The starting design is a 125-residue nanobody against an acylphosphatase from candidate phyla bacteria.

Target sequence: MKTYEILVKGYVQGVGFRYFVQRLAKKIGVKGYVKNLYSGDVLIIAQGENFQLEDFLKRVKTEHPYAEVNEMLIKEIQSSEFDDFTIEY

Starting nanobody: QVQLVESGGGSVQAGGSLRLSCAASGQTIILLLMGWFRQAPGKEREGVAALDTLDGRTYYADSVKGRFTVSLDNAKNTVYLQMNSLKPEDTALYYCAAARLFTIRALSPSKYDYWGQGTQVTVSA

Modelled complex:
């Protein structure tokens, strides 16, 4: 089990991206949260097994019909366990 | 930490082919933007090809489009550069590089965090 901090840049706010990320995470079994940042970026904290996180990251980058993911920065972090995937404000 | 080791360089006549390999250790390449760069003597390092491992997108310099192909083998944690129809101007030290930042500016050396030692490619007329 690992935890990633993911900073997503592009046209990613105002298009339902956080809801899409939450639905995807729940489908795959990834825990954590997603949050819009003041900068216009989206922050994702994602926790799960390697195969879950790989599938999640690929789909976050590619599957939203209206978002444009221009950059993603992925860092492994230390974290306590999450039990759900939430939208944070 | 990622260590990158290039191999497959050598000498070849113009029109020939070479396949470069970049073996990665310390981390899986499926979470990295993988790039190939080259530097001829007295010139700046330039981007040749890159592979976004998350979405499968490839990037090529105009000078190599249609001749070079980047690919990967996840099981071997290795990225390849197939170089066909080689020209004397392809002569350079070729480097493998990796980045944690996935970006569409994939041929910019400044976007890459980890670098190999390089493998020499020499193309004679």

In CDR1, the binder's I30 and L31 rest on the target's E54 and Y4. In CDR2, L54 lies against a target helix, while D52 and D55 form salt bridges with its K61. In CDR3, L101, F102 and T103 follow the target strand from E71 to I74. Numbering is sequential along each chain, with no antibody scheme. All structures and binding changes here are computed predictions that no measurement has confirmed. Changes are always to the binder, and each variant is built on, and compared with, the best design so far.

Q: L31 touches the target's Y4, and D55 pairs with its K61. Does L31F+D55I make the binder less effective?

A: Yes, it is predicted to be less effective. F31 finds no steady partner, and I55 trades the salt bridge for packing on the target's K58 and T62. New CDR3 contacts with the target's N70 apparently do not make up for the losses.

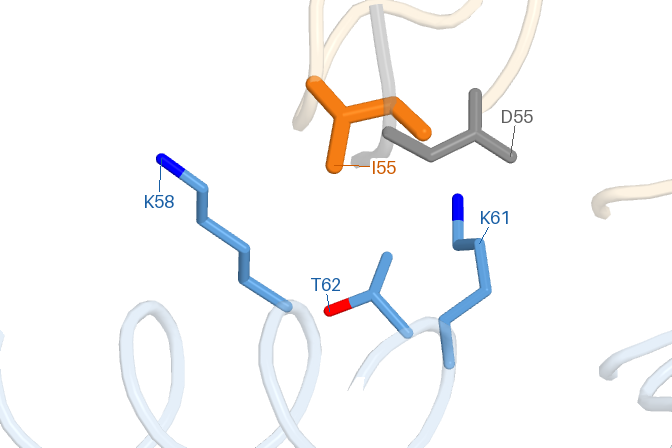
D55I is shown near the target's K58, K61 and T62, with the old side chain gray, the new one orange and target residues blue. Here and below, any dashes link polar atoms that lie close in one sampled model; the text follows the consensus of the predictions, so the two can differ.

Q: D55 pairs with the target's K61, while F102 touches K61 and I74 and makes a backbone hydrogen bond with M72. Is D55R+F102W likely to reinforce the interaction?

A: No, it is likely to undermine it badly, and no reliable bound structure emerges. Arginine would put a positive charge beside the target's lysine, and tryptophan may be too bulky.

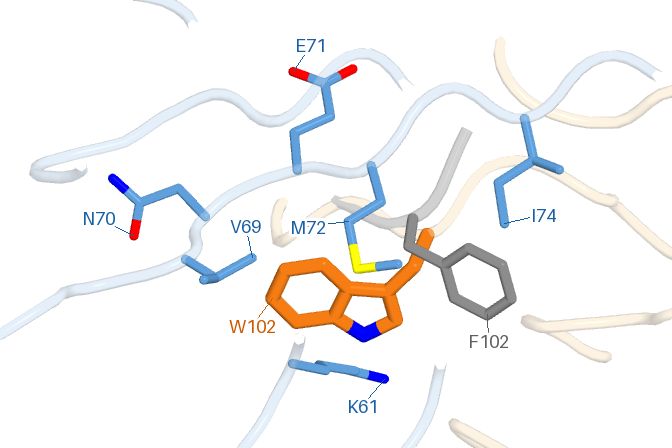
F102W is shown with the target's K61, V69 to M72 and I74.

Q: L101 lies on the target's E71 and L73, and F102 on its K61 and I74. Is L101R+F102K worth pursuing for binding?

A: No, it is predicted to bind far worse, with no dependable placement. Two hydrophobic side chains become positively charged, which probably costs packing and may repel the target's K61.

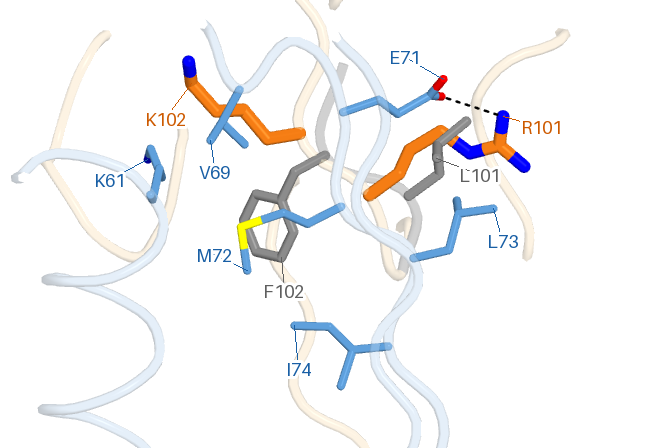
L101R and F102K appear with the target's K61, E71, M72 and L73.

Q: L31 contacts the target's Y4, and L54 covers its L57, K58 and K61. Does L31S+L54Y make the binder less effective?

A: Yes, much less so in the prediction, which leaves its position uncertain. Serine offers little nonpolar surface, and tyrosine may not fit where leucine meets the helix.

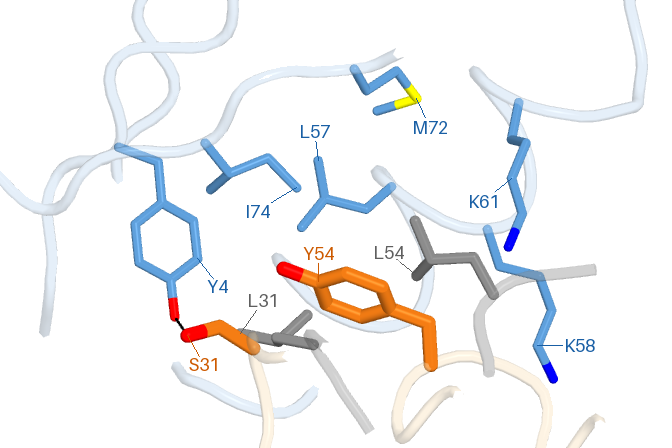
L31S and L54Y appear with the target's Y4, L57, K58 and K61.

Q: I29 has no consistent target contact, and R100 only grazes the target's M72, L73 and I74. Is I29F+R100H likely to reinforce the interaction?

A: Yes, likely by a large margin, and this becomes the best design so far. F29 packs on the target's Y4, I74, K75 and E76, and H100 forms a backbone-to-backbone hydrogen bond with I74. The binder's I30 and L32 gain contacts with Y4 and I74 respectively, while L31 leaves Y4. Histidine may let CDR3 settle closer to the strand, but the two changes cannot be credited separately.

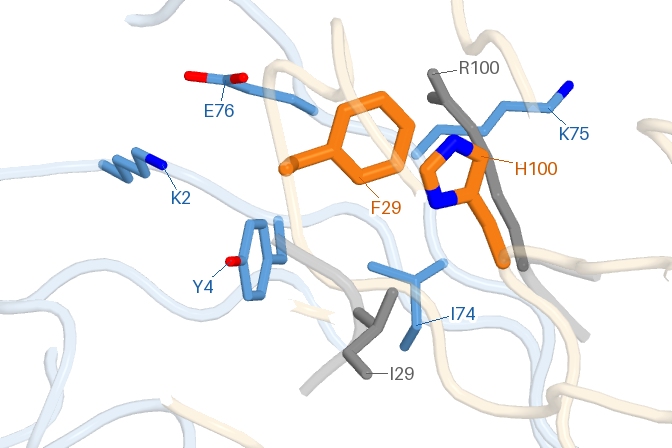
I29F and R100H are shown with the target's Y4 and I74 to E76, the old binder laid onto the new pose.

Q: F29 sits on the target's Y4 and I74 to E76, and I30 on its Y4 and E54. Is F29Y+I30L worth pursuing?

A: Not for binding, which is predicted to be about the same, so neither change is kept. Y29 stays on the target's Y4 but turns to hydrogen-bond with E54 and the N50 backbone, while L30 touches Y4 and L57. The new contacts may simply balance those given up.

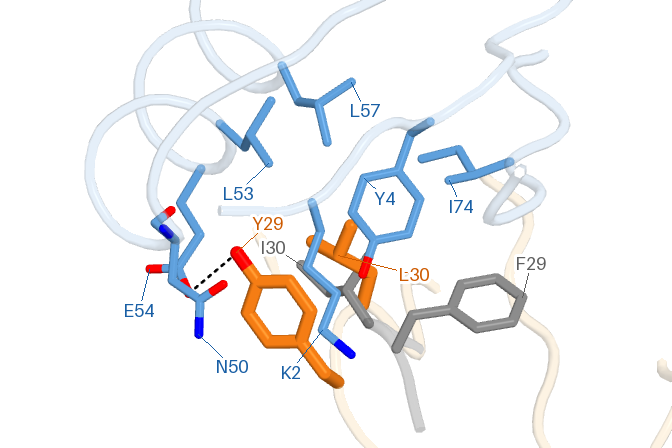
F29Y and I30L appear with the target's Y4, N50, E54 and L57.

Q: L54 now rests on the target's L57 and K58, and F102 on its K61, N70 and E71. Does L54T+F102M make the binder less effective?

A: Yes, the predicted drop is large, and no convincing complex forms. Threonine is shorter and more polar than leucine, and flexible methionine lacks a flat ring, so both patches may pack poorly.

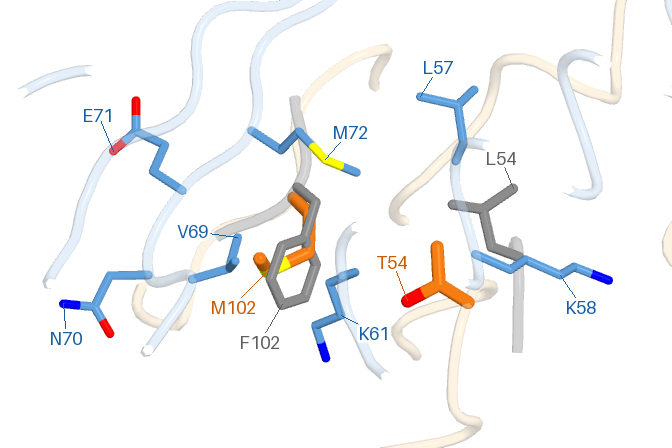
L54T and F102M are drawn with the target's L57, K58, K61 and V69 to M72.

Q: D52 forms a salt bridge with the target's K61, and T103 leans on its E71. Is D52Y+T103N likely to reinforce the interaction?

A: No, it is likely much weakened, and the binder cannot be placed with confidence. Tyrosine replaces a charge partner for K61 with bulk, and asparagine may suit E71 less than a compact hydroxyl side chain does.

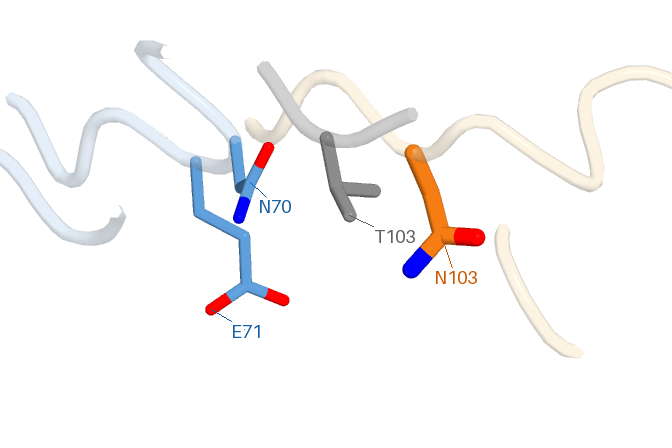
T103N is shown beside the target's N70 and E71.

Q: L32 touches the target's I74, and D52 and D55 both pair with its K61. Is L32N+D52T+D55T worth pursuing for binding?

A: No, expected binding is far worse, and the bound arrangement is unresolved. Removing both negative charges around K61 is a plausible cause, as is putting a polar amide against hydrophobic I74.

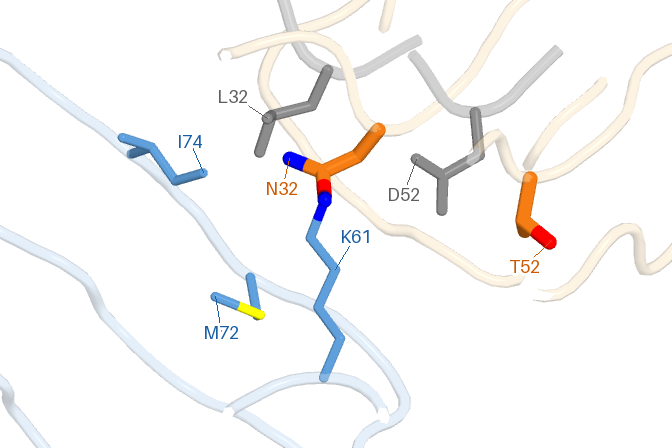
L32N and D52T appear with the target's K61, M72 and I74.

Q: F29 packs on the target's Y4 and I74 to E76, F102 on its K61, N70 and E71, and T103 on E71. Does F29G+F102Y+T103S make the binder less effective?

A: No, it is predicted to be more effective, and all three changes join the best design so far. Y102 keeps the ring's contacts and the backbone bond to the target's M72, and adds packing on M72. S103 hydrogen-bonds to E71. G29 only brushes Y4, but the binder's I30 now reaches L57 and I74, perhaps because glycine frees the loop. A ring at 29 thus appears dispensable, though which change brings the gain is unknown.

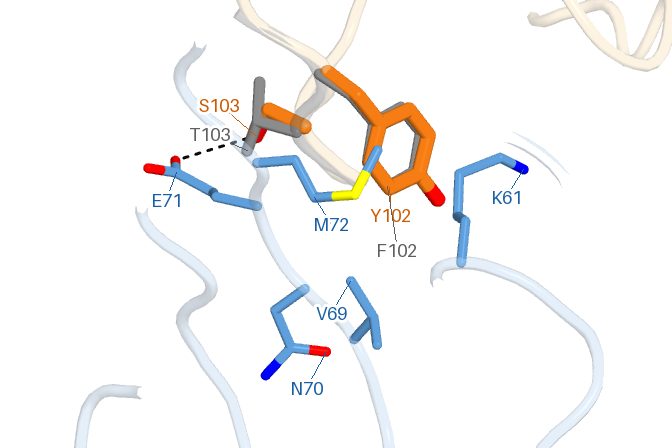
F102Y and T103S are drawn with the target's K61 and V69 to M72.

Q: S103 hydrogen-bonds to the target's E71, and I104 packs on its N70 and pairs with that residue's backbone. Is S103H+I104N likely to reinforce the interaction?

A: No, it is likely to undermine it severely. H103 touches E71 without the hydrogen bond, and N104 keeps the backbone bond but loses the packing. The binder's K111 also loses its salt bridge with E71, suggesting that the polar network around this glutamate matters.

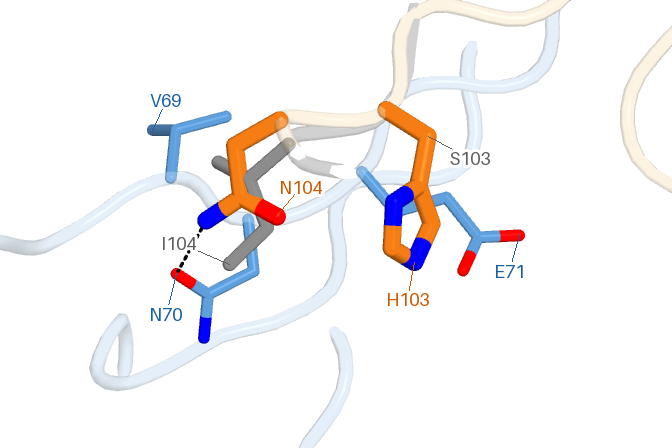
S103H and I104N appear with the target's V69, N70 and E71.

Q: L32 contacts the target's I74, Y102 spans its K61 and N70 to M72, and S103 bonds to E71. Is L32I+Y102S+S103L worth pursuing for binding?

A: No, modelled binding is far worse. I32 still touches I74. S102 hydrogen-bonds to K61 and retains the backbone bond, but no longer packs on the strand, and L103 cannot hydrogen-bond to E71 through its side chain. The binder's I30 and L54 also lose helix contacts, so the fit probably loosens across the site.

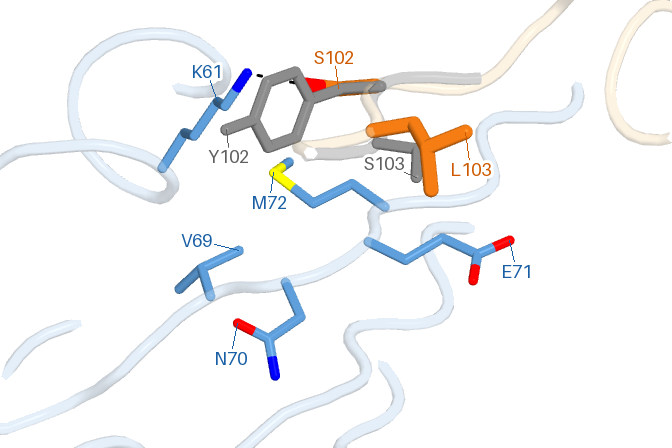
Y102S and S103L are shown with the target's K61 and V69 to M72.

Q: G29 skims the target's Y4, D52 pairs with its K61, and S103 bonds to its E71. Does G29F+D52G+S103E make the binder less effective?

A: Yes, far less effective by prediction, with no trustworthy structure. Phenylalanine was accommodated at 29 earlier, so likelier causes are the loss of a charge partner for K61 and repulsion between the new glutamate and E71.

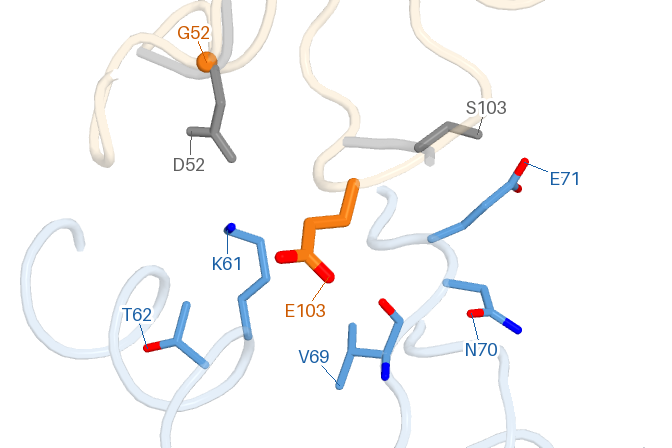
D52G and S103E appear with the target's K61, T62 and V69 to E71, the variant laid onto the earlier design's pose.

Q: H100 pairs with the backbone of the target's I74, and Y102 covers its K61 and N70 to M72. Is H100W+Y102N likely to reinforce the interaction?

A: No, a steep loss is likely, and the model settles on no clear binding mode. Tryptophan may crowd the backbone pairing, while asparagine cannot supply a ring's packing surface.

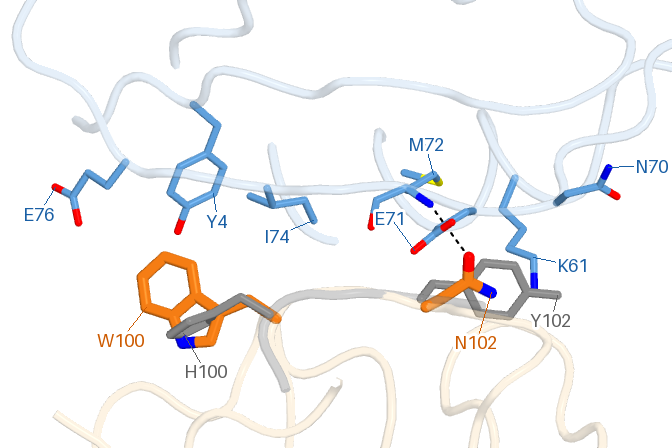
H100W and Y102N are drawn with the target's Y4, K61, N70 to M72 and I74.

Q: I30 touches the target's Y4, E54, L57 and I74, and L32 also touches I74. Is I30V+L32I worth pursuing for binding?

A: No, it is predicted to bind far worse. V30 keeps Y4 and I74 but misses the helix residues E54 and L57, while I32 stays on I74. The binder's L54 and L101 lose contact with E54 and E71 respectively. Valine may be too short to bridge helix and strands, although altered branching at 32 could also contribute.

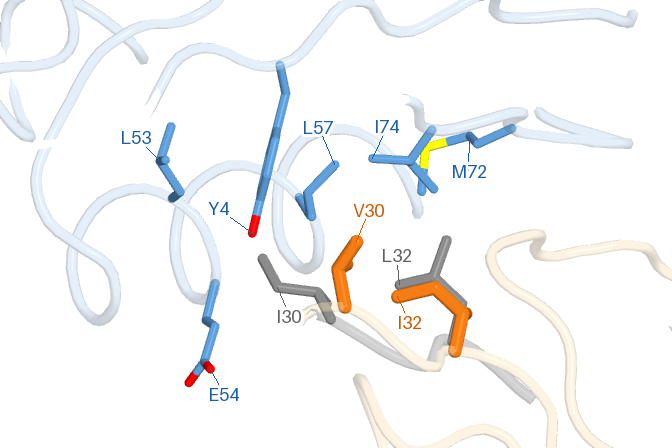
I30V and L32I appear with the target's Y4, E54, L57 and I74.

Q: I30 spans the target's Y4, E54, L57 and I74, L54 lies on its E54, L57 and K58, and Y102 covers K61 and N70 to M72. Does I30P+L54T+Y102N make the binder less effective?

A: Yes, the computed loss is large, and its placement is unreliable. Packing side chains shrink in all three loops, and proline may also distort CDR1.

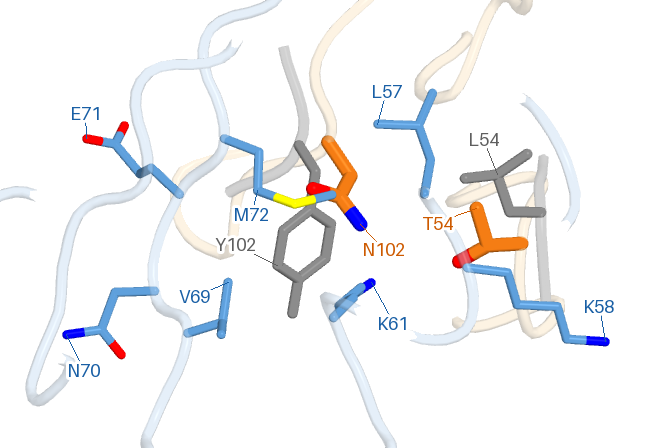
L54T and Y102N are shown with the target's L57, K58, K61 and V69 to M72.

The best design overall carries I29G+R100H+F102Y+T103S relative to the start. It is predicted to bind far better, with a confidently modelled interface.

Final nanobody: QVQLVESGGGSVQAGGSLRLSCAASGQTGILLLMGWFRQAPGKEREGVAALDTLDGRTYYADSVKGRFTVSLDNAKNTVYLQMNSLKPEDTALYYCAAAHLYSIRALSPSKYDYWGQGTQVTVSA

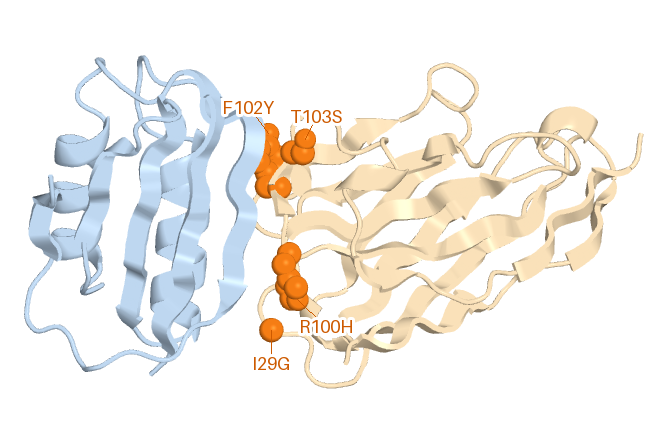
The whole final complex shows the target pale blue, the binder pale orange and the side chains that differ from the start as orange spheres.

Since every variant combines changes, preferences at single positions are inferences. The predictions favor a binder that pairs its CDR3 backbone with the target's I74, M72 and N70, here through H100, Y102 and I104. They favor tyrosine or phenylalanine at 102, between the target's K61 and that strand, and a small hydroxyl side chain at 103, which joins the binder's K111 in engaging E71. Aspartates at 52 and 55 suit the target's K61. Hydrophobic packing comes from isoleucine or leucine at 30, leucines at 32, 54 and 101, and isoleucine at 104, while position 29 accepts either a ring or glycine.

The predictions argue against removing the negative charges around the target's K61, adding positive charge near it, or putting bulk or an acid at 103. They also disfavor shortening the hydrophobic side chains, making them polar, or placing tryptophan at 100 or 102.